The target is a SnoaL-like domain-containing protein.

Target sequence: MADKAALKELIDEVAMLADKRDVHAQVQLFTENAISDTYAEGNLILGLKGRTAMEAAFTNFLKNIDTVYHFNGQQQFTINGDNATGTSYCMITLIGMENGKKMKTSIGAVYQDDYVYENNHWLIAKRTGDFQWQEKREVGH

Starting minibinder sequence: MDAVERADDAVDAGLTAAQLRKRIREVKDEIAESKRQAARLRKLLAGRPGPARRNSAPEMVLKFLEKSVPALKRRLVRLKAHLKAAQ

Predicted starting complex, target first:
Amino acid sequence: MADKAALKELIDEVAMLADKRDVHAQVQLFTENAISDTYAEGNLILGLKGRTAMEAAFTNFLKNIDTVYHFNGQQQFTINGDNATGTSYCMITLIGMENGKKMKTSIGAVYQDDYVYENNHWLIAKRTGDFQWQEKREVGH
Amino acid sequence: MDAVERADDAVDAGLTAAQLRKRIREVKDEIAESKRQAARLRKLLAGRPGPARRNSAPEMVLKFLEKSVPALKRRLVRLKAHLKAAQ
């Protein structure tokens, strides 16, 4: 179905723009007042509202990270007219220096998204991320 | 001023007075929310053993928030200066 393929391309583009560190372009794939909530261990760990807050947070988060790498996996979408919902899996790798050591953080994430179709494209209106597991280790040890 | 702050300042300098007032309100709200989130995460992490804390997503986000609040406060100062110049 063309809409499900477009939604797949949307979430893949969000990940690719994040990896390119093109945060301004990344947040344009969300609606102006979009909600981005991140959970871990059953707790809200970061809540963001609107493109301005998301752009600032994503930019500042990446400031001390040398490599960000998203690998998207399983996905399911339900489409009802100009609205859609979806579940998608993503493995996230972050590499950066901490106290003089090169550290790798690996995150298993599942996103629950609400999408809206407007101006001939799909946008993310709400993203609820669940960081289901995380591992950190020094690179090369 | 670092590269992130210079990029923010270039965008902010190009805004109208109305846009600057909106941006100031948004940054003030983000500072308040970031402080609330950081306080909540500190409580969540209290008493957690060092290894379990250091390698957790809540600790990663807390460290991020602790750096983000001062940066947002510096941006707020610059936004207010731009607004004064635009009025």

All structures and binding effects described here are computed predictions, not measurements.

## Mutant 1: K67G

Q: What happens when K67G removes a side chain from the binder's helix 4?

A: The edit is predicted to be tolerated, and the starting design remains the running best. K67 only grazes target N64, and G67 only grazes target N60, so the lysine appears to contribute little.

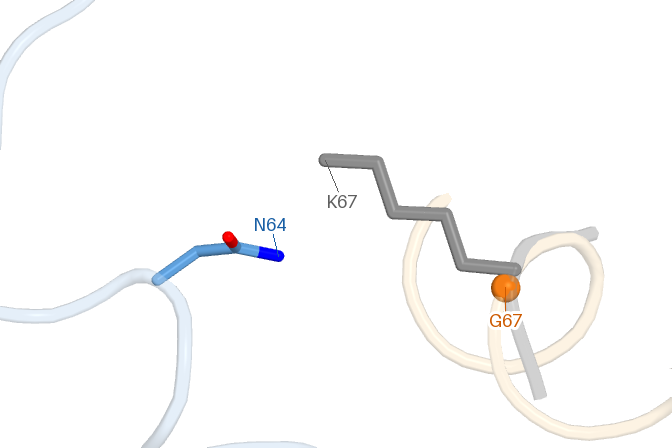
K67G beside target N64, with the old side chain in gray, the new residue in orange and the target in blue. Only one of the repeated predictions is pictured each time, with dashes for its possible hydrogen bonds; the text counts only contacts that most of the models share.

## Mutant 2: R75E

Q: How does the binder fare when R75E reverses a charge in helix 4?

A: The prediction is essentially unchanged, and the edit is not kept. R75 brushes target A56, whereas E75 has no lasting partner on the target. Elsewhere, binder V4 leaves target T59 and binder E26 loses its hydrogen bond to target T52, with no evident net cost.

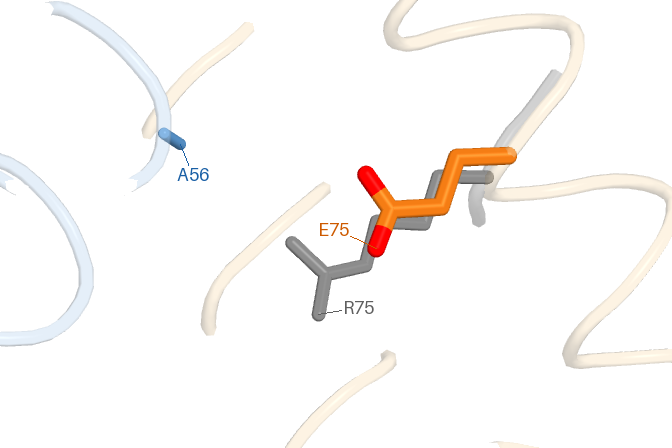
R75E near target A56.

## Mutant 3: K67S

Q: K67S puts a small polar residue in helix 4. What follows?

A: Serine is predicted to be tolerated, leaving the running best as it is. The faint contact with target N64 disappears and nothing steady replaces it. Together with the glycine result, this suggests that position 67 needs neither length nor positive charge.

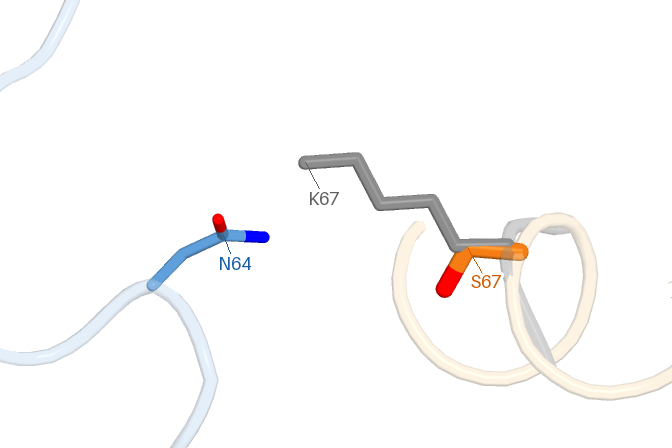
K67S with target N64.

## Mutant 4: E30M

Q: What is the effect of E30M, which trades an acid for a flexible nonpolar side chain in helix 2?

A: It is predicted to be strongly advantageous, and this mutant becomes the running best. E30 rests against target A53, while M30 lies against both T52 and A53 on that target helix. Binder S56 also gains a backbone hydrogen bond to target Q134. The methyl groups of threonine and alanine probably suit methionine better than a carboxylate, which is costly to shield from water without a compensating charge.

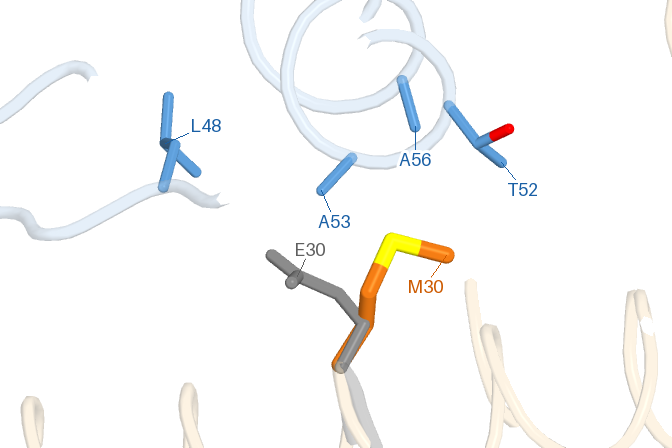
E30M among target L48, T52, A53 and A56.

## Mutant 5: A18D

Q: With M30 in place, what does A18D in helix 2 do?

A: Its predicted effect is neutral, so A18 stays. Neither alanine nor aspartate makes lasting contact with the target, which likely explains why the added charge matters little. The backbone hydrogen bond from binder S56 to target Q134 is lost, hinting that it is not the main source of the E30M gain.

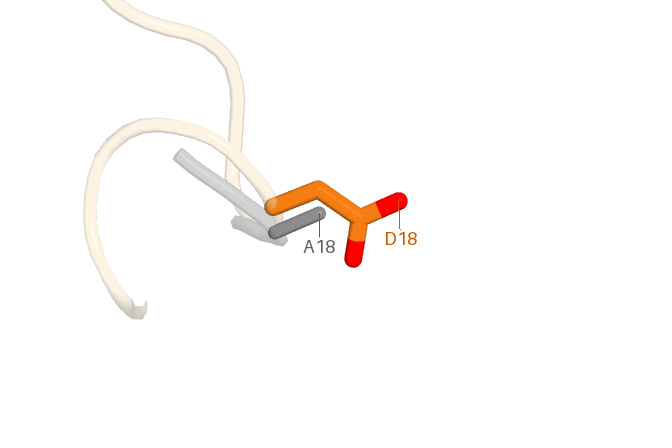
A18D, with no target residue near enough to draw.

## Mutant 6: S68F

Q: S68F replaces a small hydroxyl side chain in helix 4 with an aromatic ring. How does the mutant compare?

A: The edit is predicted to be advantageous by a wide margin and joins E30M in the running best. S68 has no steady contact, but F68 settles against target A56, A57 and N60. The ring plausibly covers an alanine-rich helical surface that serine cannot reach. The gain comes even though binder R40 loses its hydrogen bond to the backbone of target L44, and binder R74 now sits near the similarly charged target K63.

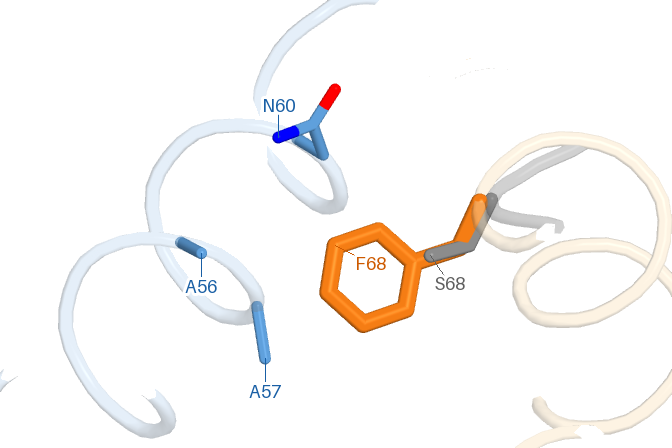
S68F with target A56, A57 and N60.

## Mutant 7: R48L

Q: What comes of R48L, which removes a positive charge from a binder loop?

A: Leucine is predicted to be tolerated but is not carried forward. The salt bridge from R48 to target E41 goes, and L48 finds no steady partner. Binder P58 also loses contact with target E41, as does binder F64 with target L46. The salt bridge seems dispensable, perhaps because water competes for both charges.

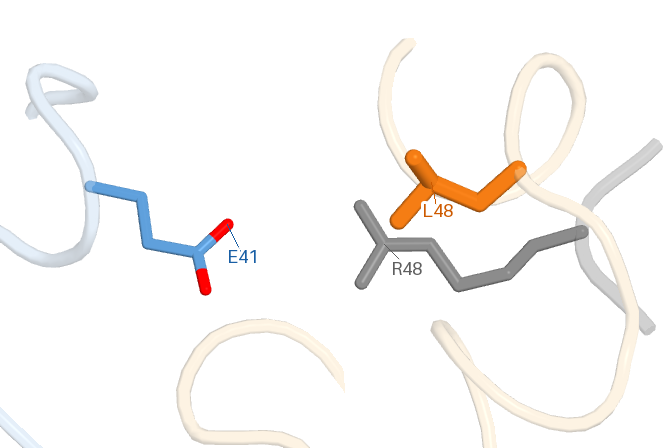
R48L near target E41.

## Mutant 8: A71L

Q: How does enlarging a helix 4 side chain through A71L affect the design?

A: The running best stands, as the predicted outcome is about level. A71 skims target N60 and K63, while L71 sits more fully against N60. Binder R74 moves away from target K63, but contacts of binder M30 with target A56 and binder F64 with target L46 are lost. These gains and losses may cancel.

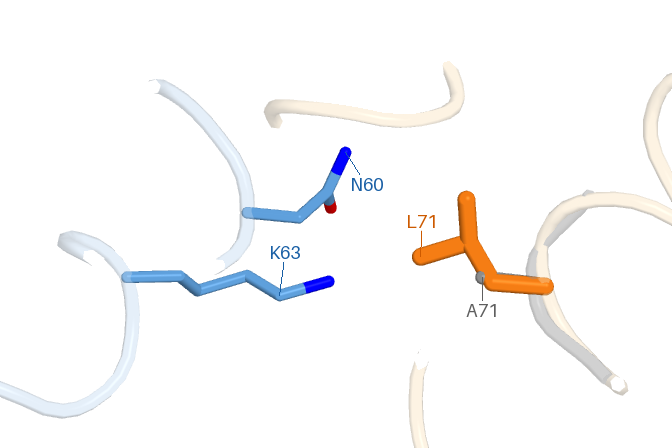
A71L beside target N60 and K63.

## Mutant 9: N55D

Q: N55D turns an amide in helix 3 into an acid. What is the result?

A: The swap is predicted to be tolerated, and N55 is retained. Both residues hydrogen-bond to target Q134 through their own backbone, which requires no particular side chain. D55 also lies against target K136, but bringing these opposite charges together yields no clear predicted benefit.

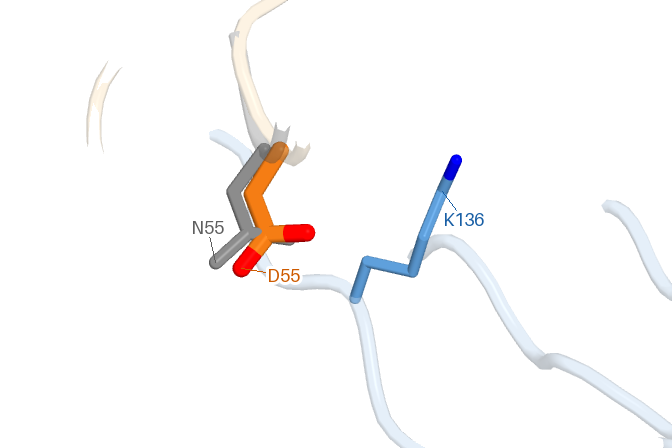
N55D with target K136.

## Mutant 10: P58L

Q: What happens when P58L replaces the proline in helix 4?

A: Predicted binding hardly changes, and the edit is set aside. Leucine preserves proline's contacts with target E41 and I45 and extends to target A40. Binder R40 also recovers its hydrogen bond to the backbone of target L44. The contacts do not explain why these additions bring no gain.

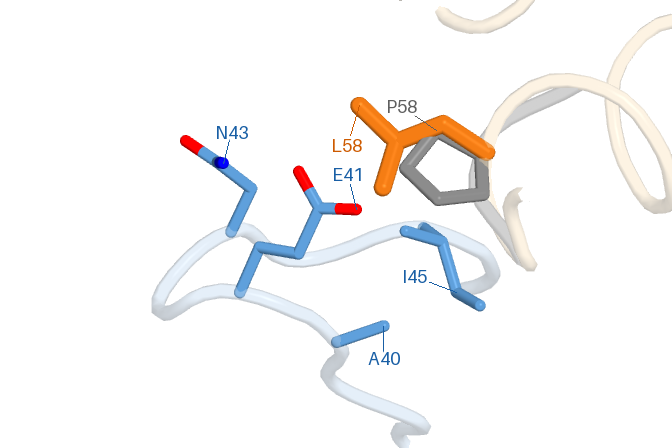
P58L among target A40, E41, N43 and I45.

## Mutant 11: E26K

Q: How does the design respond to E26K, a charge reversal in helix 2?

A: The reversal is predicted to be tolerated, without displacing the running best. Both side chains lie against target T52, but the hydrogen bond shifts from T52 to the backbone of target K49. Binder M30 loses contact with target A56. Since either charge serves, a long polar side chain may be all that is needed here.

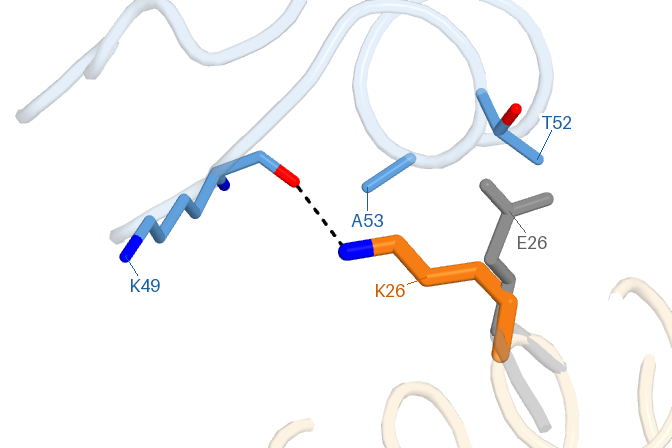
E26K with target K49, T52 and A53.

## Mutant 12: E5D

Q: E5D shortens an acidic side chain in helix 1. What does that do?

A: It is predicted to be neutral, so E5 stays. Glutamate only just reaches target K63, and aspartate has no steady contact, so little is likely given up. Elsewhere, the hydrogen bond from binder R40 to the backbone of target L44 returns.

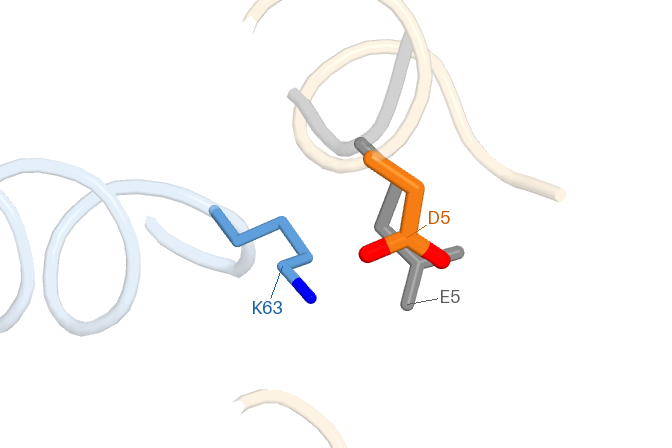
E5D near target K63.

## Mutant 13: R40F

Q: What follows from exchanging a charge for a ring with R40F in helix 2?

A: Phenylalanine is predicted to be tolerated, and the running best is unchanged. R40 merely brushes target L44, while F40 rests on N43 in a target loop. That polar neighbor probably offers the ring little nonpolar surface to bury.

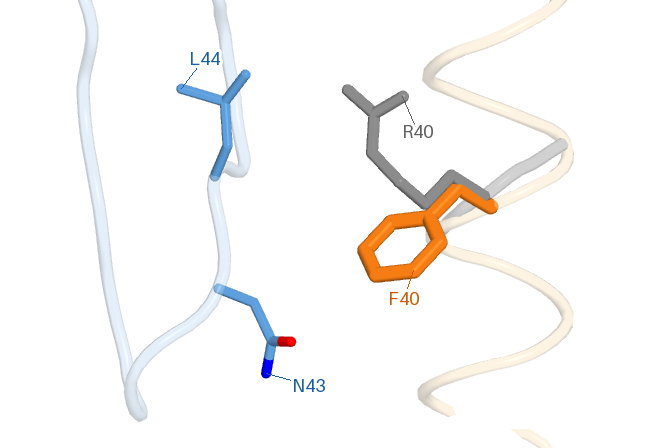
R40F beside target N43 and L44.

## Mutant 14: A71S

Q: How does A71S, which adds a hydroxyl in helix 4, compare with the running best?

A: The two are predicted to be about equal, and alanine is kept. Serine makes the same glancing contacts with target N60 and K63. Binder R74 is no longer close to target K63, as also happens with A71L, and the lack of gain in both cases suggests that this repulsion is minor.

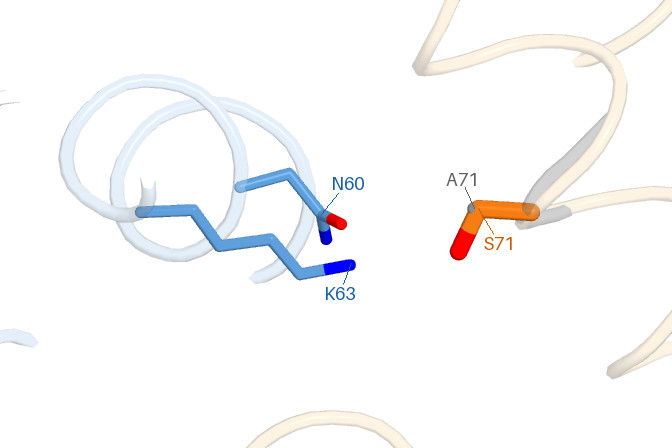
A71S with target N60 and K63.

## Mutant 15: Q37L

Q: Q37L makes a polar position in helix 2 nonpolar. How does it fare?

A: This edit is predicted to be tolerated and is not adopted. Q37 lies against target L46 and hydrogen-bonds to the backbone of target G47. Leucine cannot make that bond but touches both I45 and L46 on the target strand, while binder F64 loses contact with L46. Added nonpolar contact may offset these losses.

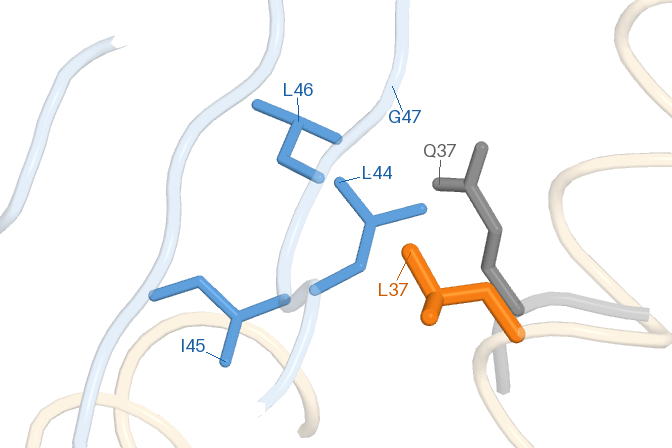
Q37L along target L44, I45, L46 and G47.

## Mutant 16: L41V

Q: What is the effect of shortening a helix 2 side chain with L41V?

A: No appreciable change is predicted, and L41 remains. Valine meets target I45 just as leucine does, so the smaller nonpolar side chain appears sufficient.

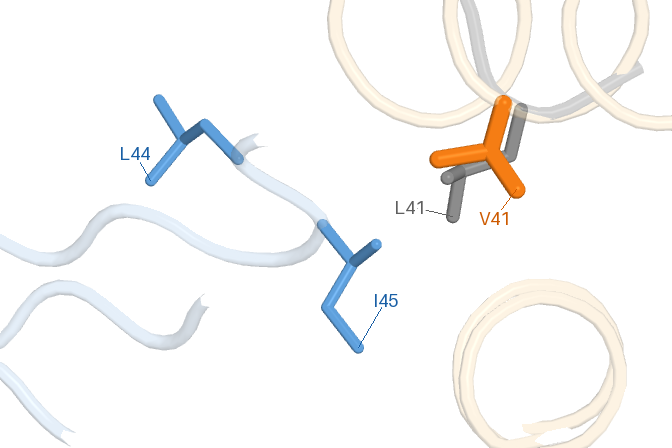
L41V beside target L44 and I45.

## Mutant 17: A57M

Q: A57M lengthens a side chain in the binder's helix 4. What results?

A: Methionine is predicted to be tolerated, but it does not enter the running best. Binder A57 lightly touches target A40, I45, F131 and Q134, whereas M57 presses against target A40, I107, F131 and Q134. Binder R40 regains its hydrogen bond to the backbone of target L44, and binder F64 loses target L46. Fuller contact here may come at the expense of the fit nearby.

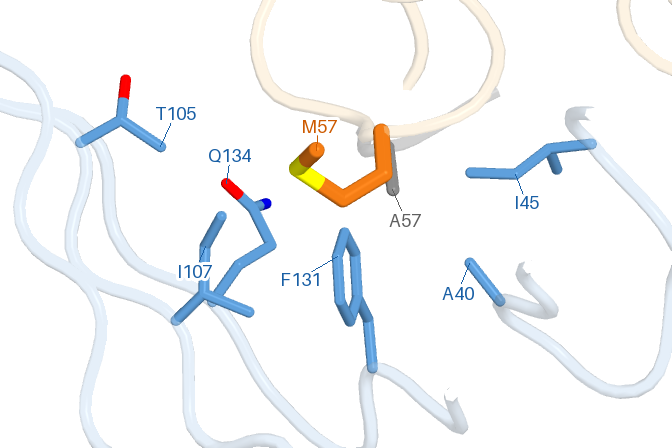
A57M among target A40, I45, T105, I107, F131 and Q134.

## Mutant 18: R75I

Q: What happens when R75I places a branched nonpolar residue in helix 4?

A: The edit is predicted to be damaging, so R75 stays. The light contact with target A56 vanishes, binder V4 leaves target T59, and binder D2 loses its salt bridge to target K63. R75E shares the first two losses and is tolerated, so neither these nor removal of the positive charge readily explains the result. Isoleucine may indirectly disturb the binder's N-terminal region and its salt bridge, although the two edits are made on different running bests.

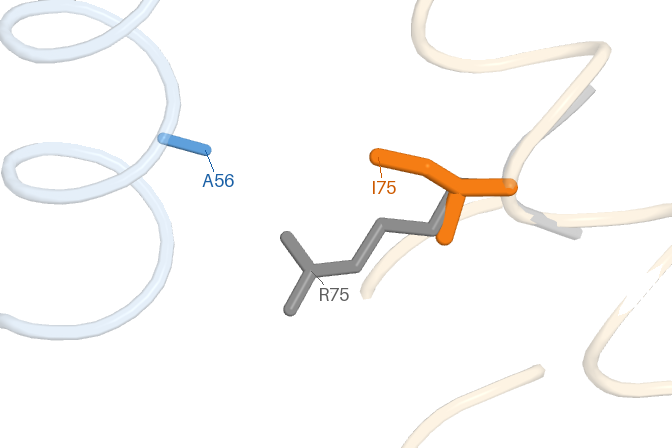
R75I near target A56.

## Mutant 19: L41K

Q: How does the design fare when L41K brings a charge into helix 2?

A: Lysine is predicted to be tolerated, and the running best keeps L41. K41 maintains the contact with target I45 and adds a hydrogen bond to that residue's backbone. Its hydrocarbon stem probably stands in for leucine, much as valine does.

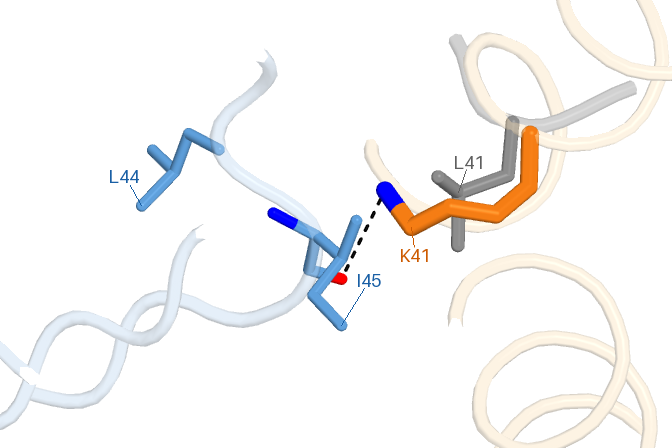
L41K with target L44 and I45.

## What the predictions favor

The best design overall carries E30M and S68F, a combination predicted to be strongly advantageous relative to the start.

Final sequence: MDAVERADDAVDAGLTAAQLRKRIREVKDMIAESKRQAARLRKLLAGRPGPARRNSAPEMVLKFLEKFVPALKRRLVRLKAHLKAAQ

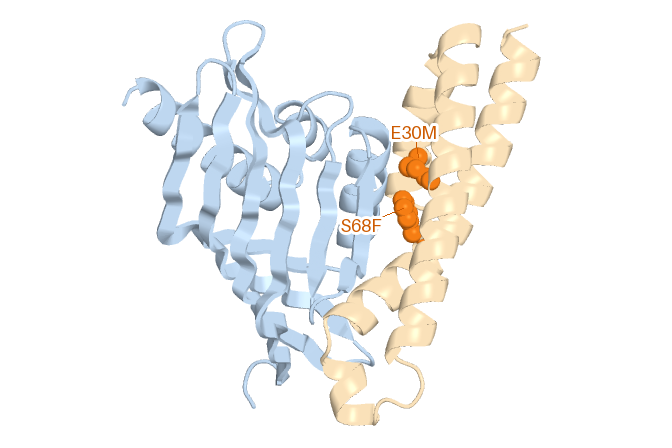
The whole final complex, with the target in pale blue, the binder in pale orange and the E30M and S68F side chains as orange spheres.

The predictions favor sizeable nonpolar side chains over the target helix bearing T52, A53, A56, A57 and N60: methionine at binder position 30 and phenylalanine at 68. Binder M60, V61 and F64 extend this nonpolar surface across target I45, L46, F61, I107 and F131. They are never varied, so their importance is inferred from contacts alone.

The surrounding binder positions are more permissive. Position 41 accepts leucine, valine or lysine, each reaching target I45. Position 37 takes glutamine or leucine, 26 takes either charge, and 55 makes its backbone hydrogen bond as asparagine or aspartate. Larger nonpolar residues at 57, 58 and 71 bring no predicted gain, so added contact alone is not enough. The predictions favor avoiding isoleucine at 75 and, more tentatively, preserving the salt bridge between binder D2 and target K63.